# Refining a nanobody against a bacterial four-helix bundle protein

Our target is a bacterial four-helix bundle protein: MIDDLKNRTKAFAVRIVSLHNSLREKNSAQVIAIQVLKSGTSVGAHCAEASRAKSRADFLNKIVGASQELEETLYWMDLLVEAKLIKESRLELLRKEADELMAILTAIAKNTKARGMK

Here is the starting nanobody, numbered sequentially along its chain: QVQLQESGGGLVQPGGSLRLSCAASGRIDSSYAASWFRQAPGKEREFVAVAILSDGRRFYADSVQGRFTVSRDDAKNTVYLQMNSLKPEDTAVYYCAIRPFRSTDRNGVYWGQGTQVTVSA

Every structure and binding effect we discuss is inferred by computation, not observed in an experiment.

Round 1. We begin with R57->N in the nanobody's CDR2, where the arginine forms a salt bridge with target E72. The modelled interaction gets weaker. Asparagine finds no lasting partner, and binder R106 also loses its bridge to target D78. Reaching E72 probably takes a long, positive side chain.

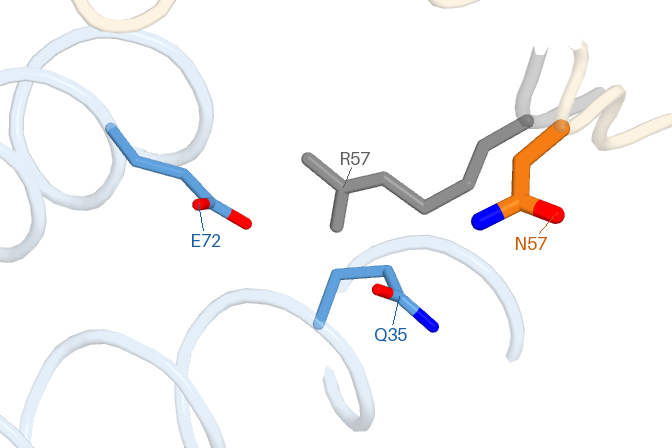
R57->N near target Q35 and E72, with the old side chain gray, the new one orange and target residues blue. The close-ups each come from a single predicted structure, whose polar contacts are dashed; the text counts only contacts that most of the models share.

Round 2. Next comes F101->L in CDR3, replacing a ring that rests against target E72, Y75 and W76. This is predicted to be deleterious. Leucine keeps only Y75, which suggests that it is too small to cover the patch.

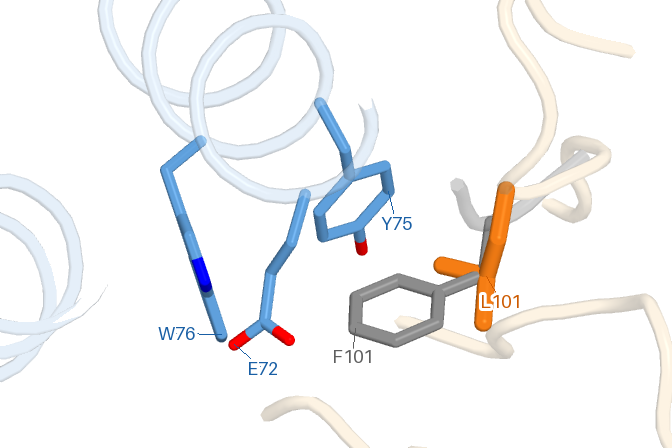
F101->L beside target E72, Y75 and W76.

Round 3. F59 in CDR2 lies against target V31, Q35 and W76, and we try F59->D. The predicted loss is large. No reliable bound arrangement emerges, plausibly because a charge sits poorly on this largely nonpolar surface.

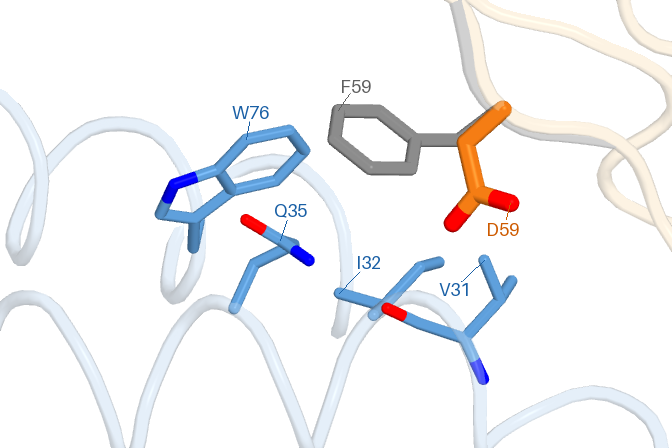
F59->D laid onto the earlier pose, with target V31, I32, Q35 and W76.

Round 4. R57->S replaces the arginine paired with target E72, while S103->H alters a CDR3 residue grazing target E71. Together they are predicted to be strongly deleterious. The binder cannot be placed with confidence. Losing the bridge may contribute, as in round 1, but we cannot separate the two changes.

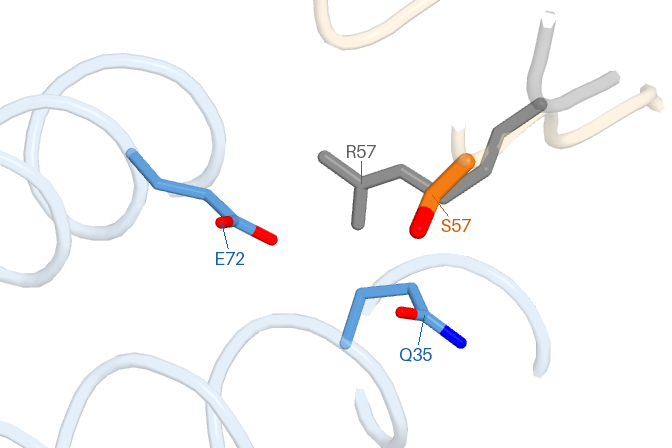
R57->S near target Q35 and E72.

Round 5. With F101->R, we return to the ring covering target E72, Y75 and W76. The result is a predicted loss. The arginine bridges to target E71, but neighbouring binder R102 lets go of target Q68 and E72. Apparently the new charge pair cannot repay what is lost.

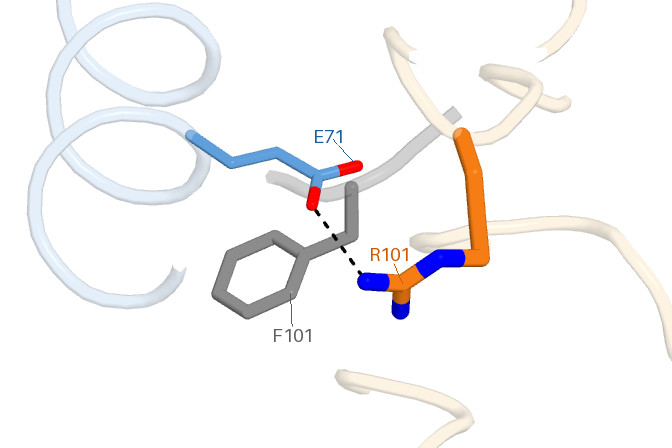
F101->R and target E71, with the old binder laid onto the new pose.

Round 6. V50->A trims a CDR2 side chain touching target W76. The modelled interaction gets stronger, and this variant replaces the start as the running best. Alanine only brushes W76. In the framework, F37 reaches target I32 and E44 bonds with target K26 and S28, while F37 and R45 release target E82. Perhaps the smaller residue lets the binder settle differently.

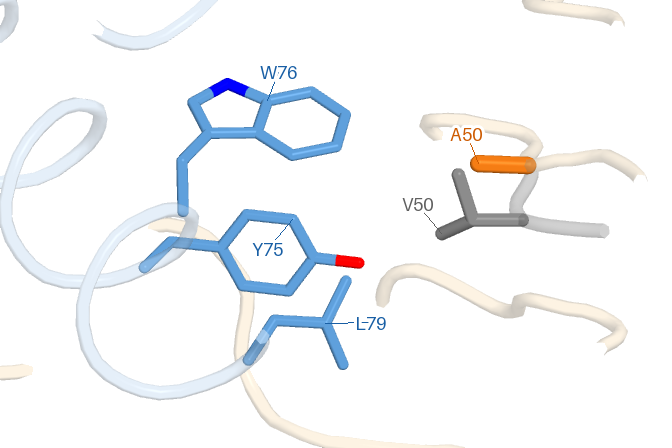
V50->A near target Y75, W76 and L79.

Round 7. We combine F59->L, at the ring meeting target V31, Q35 and W76, with P100->V, at a CDR3 proline skimming target Y75. The modelled interaction gets much weaker. Leucine misses V31, valine has no stable contact, and binder F101 comes off target E72 and Y75. Reduced packing or a reshaped loop could be responsible.

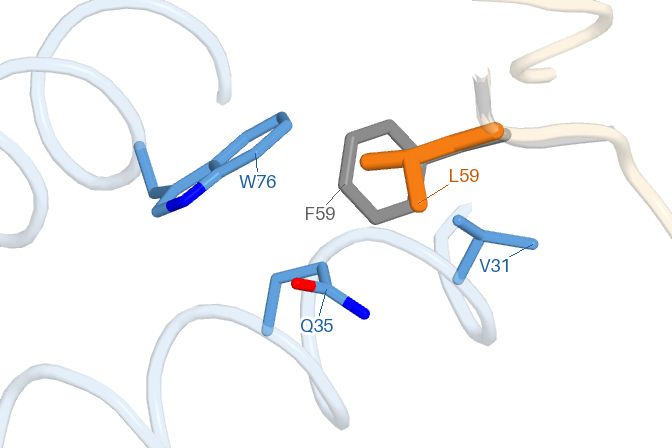
F59->L beside target V31, Q35 and W76.

Round 8. Now take I52->L with R102->N. The CDR2 isoleucine grazes target W76; the CDR3 arginine contacts target Q68 and E71 and bridges to E72. The pair is predicted to be deleterious. Leucine picks up target Y75, but asparagine retains only a faint touch on E71, so the lost arginine contacts may outweigh the new packing.

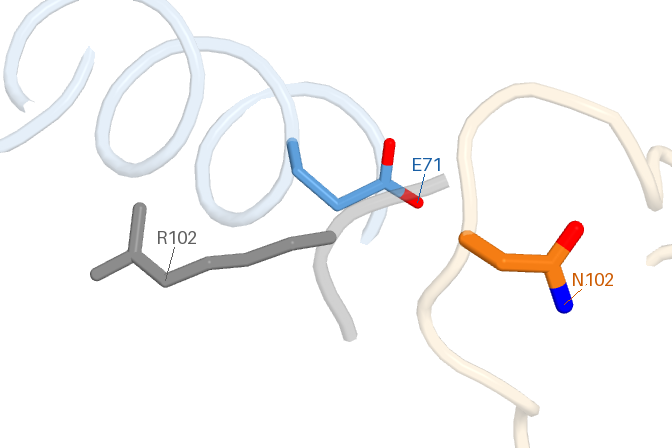
R102->N and target E71, with the old binder laid onto the new pose.

Round 9. R99->N and V109->S both lie in CDR3. The arginine touches target Y75 and bridges to D78 and E82, and the valine leans on E82. We get a predicted gain, and both changes join the running best. Asparagine keeps Y75, while binder N99, S109 and W111 all hydrogen-bond to E82. Neutral donors seem to suit this carboxylate, though neither change is tested alone.

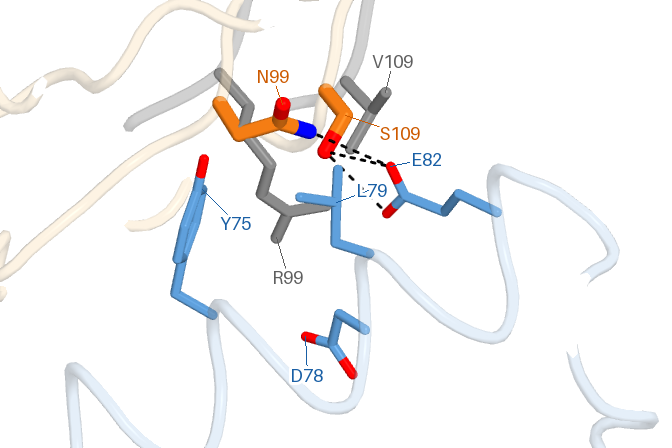
R99->N and V109->S with target Y75, D78, L79 and E82.

Round 10. A33->F enlarges a CDR1 residue on target Y75, and F101->H swaps the ring now touching target E72 and Y75. A large predicted loss follows. F33 spreads across target E71, E72 and Y75, while histidine hardly reaches E71. The two rings may be competing for one patch.

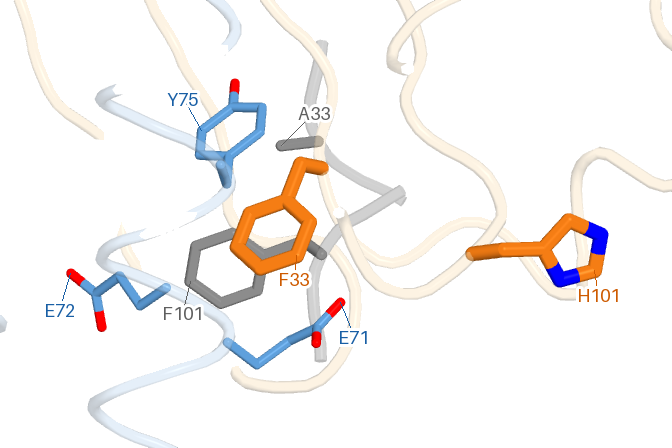
A33->F and F101->H with target E71, E72 and Y75.

Round 11. F59->Y adds a hydroxyl to the ring on target V31, Q35 and W76; S109->L removes one from the residue bonded to target E82. This pair is predicted to be strongly deleterious. Tyrosine loses V31, and although leucine touches E82, neither it nor binder W111 hydrogen-bonds there. Either site could carry the cost.

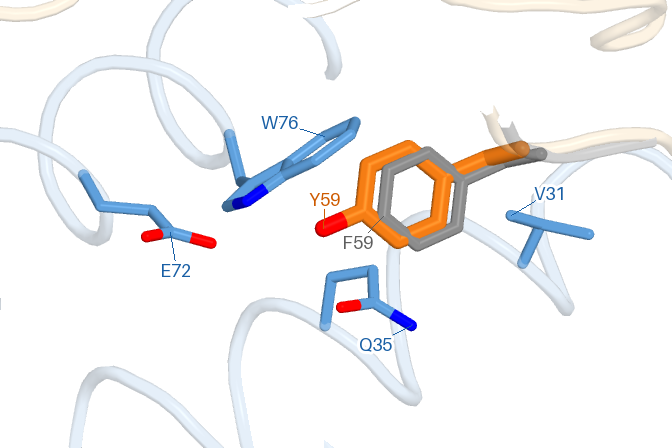
F59->Y near target V31, Q35, E72 and W76.

Round 12. R57->K alters the partner of target E72, alongside F59->L at the contact with target V31, Q35 and W76. The modelled interaction gets far weaker. Both new residues keep those partners, so the contacts do not explain the result.

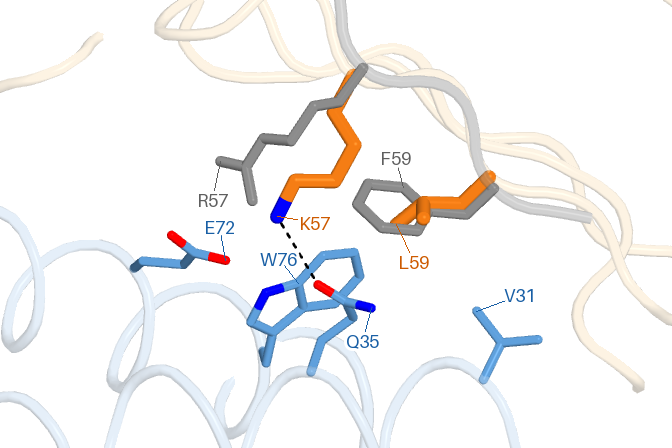
F59->L and R57->K with target V31, Q35, E72 and W76.

Round 13. Consider R58->T, at a CDR2 position with no persistent target contact, and P100->F, at the proline brushing target Y75. They are predicted to be beneficial, and the running best takes both. Neither new residue steadily touches the target, although binder Y32 now packs against target E71, and binder E44 against target S28. The effect is presumably indirect.

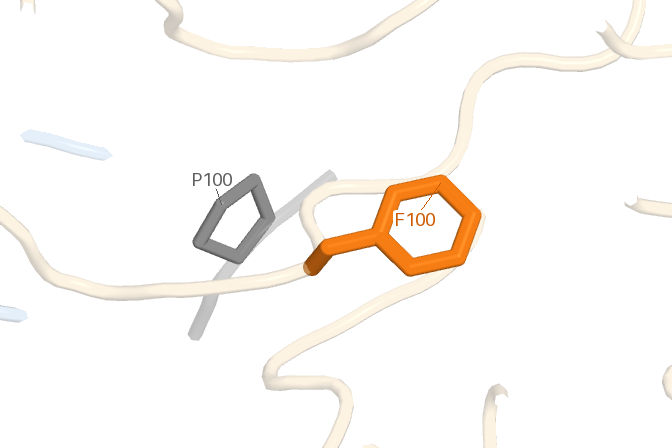
P100->F, with no target residue near enough to draw.

Round 14. Y32->R replaces a CDR1 ring on target E71 and Y75, and R102->Y replaces another contact with E71. The predicted loss is large. R32 bonds to the E71 backbone but leaves Y75, while Y102 moves to target L74 and D78. Binder S109 loses its bond to target E82, suggesting a wider disturbance.

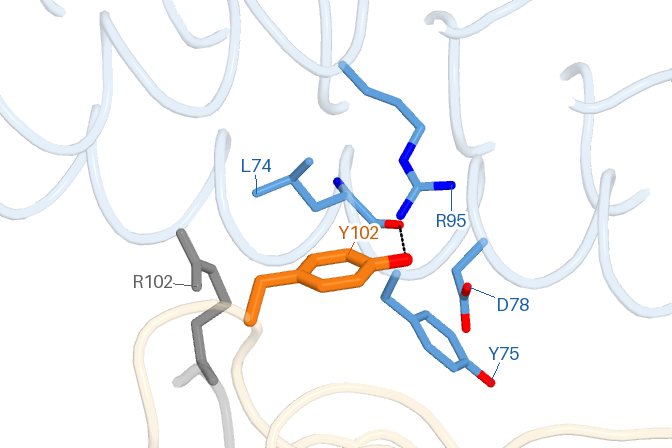
R102->Y with target L74, Y75, D78 and R95, the old binder laid onto the new pose.

Round 15. We pair Y32->F, on target E71 and Y75, with S109->P, where a backbone hydrogen bond holds target E82. The modelled interaction gets much weaker. Phenylalanine makes no lasting contact, proline merely rests on E82, and binder E44 releases target K26 and S28. The missing tyrosine hydroxyl or proline's lack of a backbone NH might matter.

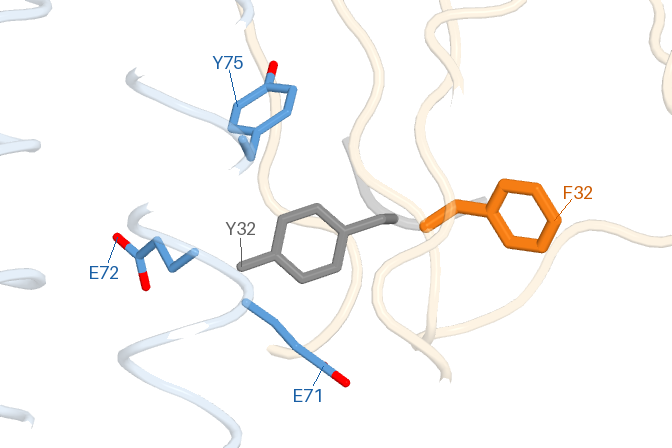
Y32->F near target E71, E72 and Y75.

Round 16. Y32->W enlarges that same ring on target E71 and Y75, while S35->D charges a CDR1 position grazing target Y75 and L79. The combination is predicted to be strongly deleterious. Tryptophan finds no steady partner. Aspartate hydrogen-bonds to Y75 and touches L79, but lies near target E82, where repulsion is likely.

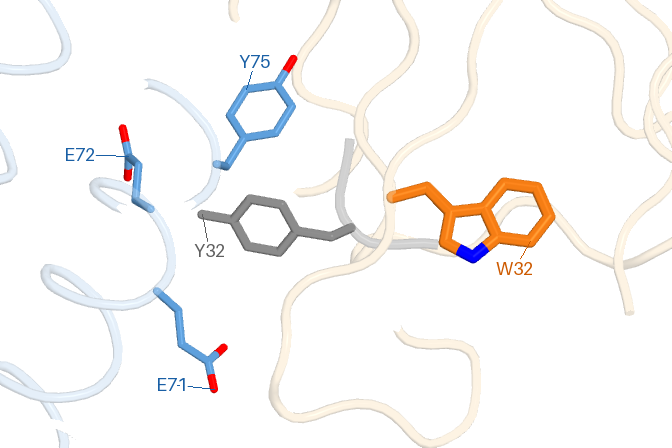
Y32->W near target E71, E72 and Y75.

Round 17. S35->D, at the serine skimming target Y75 and L79, now accompanies R102->W, at the arginine on target E71. We see a large predicted loss. There is no dependable pose to inspect, so acid repulsion and tryptophan's bulk remain guesses.

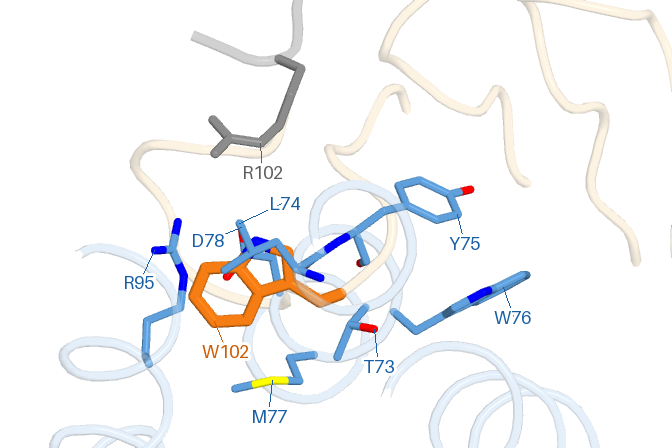
R102->W laid onto the earlier pose, with target T73 through D78 and R95.

Round 18. S109->E alone replaces the serine whose backbone bonds to target E82. The modelled interaction gets weaker. Glutamate lies against target L79 and E82 without that bond. Leucine and proline lacked it too, so the hydrogen bond probably matters more here than packing.

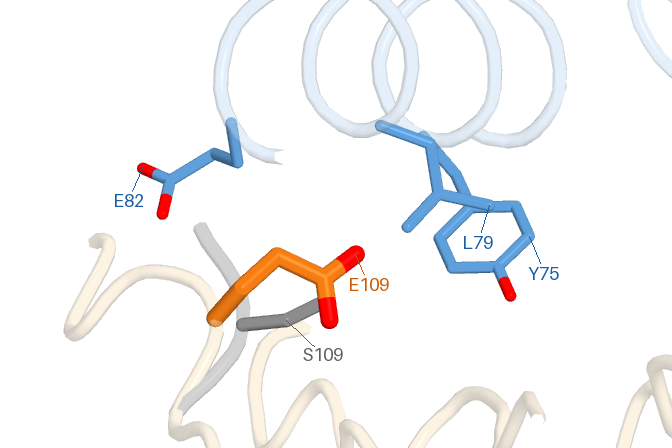
S109->E beside target Y75, L79 and E82.

Round 19. Y32->R, at the ring on target E71 and Y75, comes with G108->F, at a CDR3 glycine lightly touching target D78 and E82. The outcome is a large predicted loss. Arginine keeps both partners and bonds to the E71 backbone, while phenylalanine stays marginal. The contacts explain little, though the loop may need glycine's flexibility.

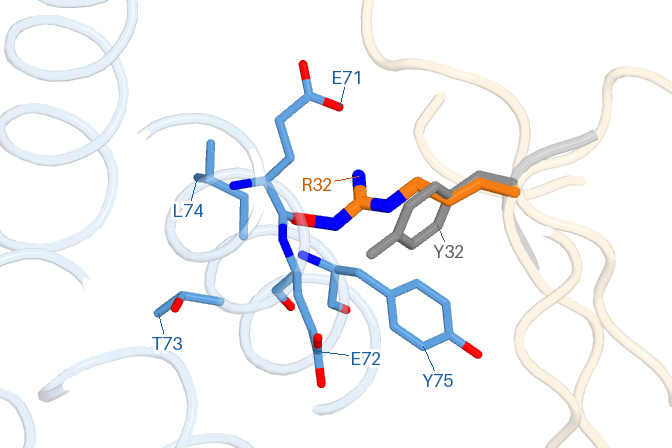
Y32->R with target E71 through Y75.

The best design overall comes from round 13. It carries V50->A, R58->T, R99->N, P100->F and V109->S, with a confidently modelled interface and a large predicted gain over the start.

Its sequence is: QVQLQESGGGLVQPGGSLRLSCAASGRIDSSYAASWFRQAPGKEREFVAAAILSDGRTFYADSVQGRFTVSRDDAKNTVYLQMNSLKPEDTAVYYCAINFFRSTDRNGSYWGQGTQVTVSA

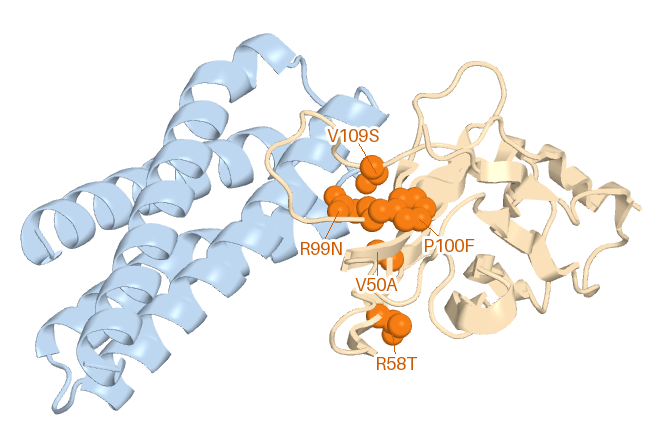
The final complex, target pale blue and binder pale orange, with changed side chains as orange spheres.

So what does this target want? On its V31, Q35 and W76 patch, the predictions favor phenylalanine at binder position 59, with a small alanine nearby at 50. Around target E71, E72 and Y75, they favor arginine at binder 57 and, judging only from paired changes, Y32, A33 and R102. Phenylalanine is also preferred at binder 101, although it is not among the final design's main contacts.

Near target E82, the predictions favor neutral hydrogen-bond donors, binder S109 and W111, with N99 resting on target Y75. The framework contributes too: binder F37 and F47 cover nonpolar surface around target I32, and binder E44 pairs with target K26.

The predictions argue against acids at binder 59 and 109, and probably at 35, and against shortening R57. They also caution against replacing Y32 or F59 with other aromatics, though those changes are tested only in pairs.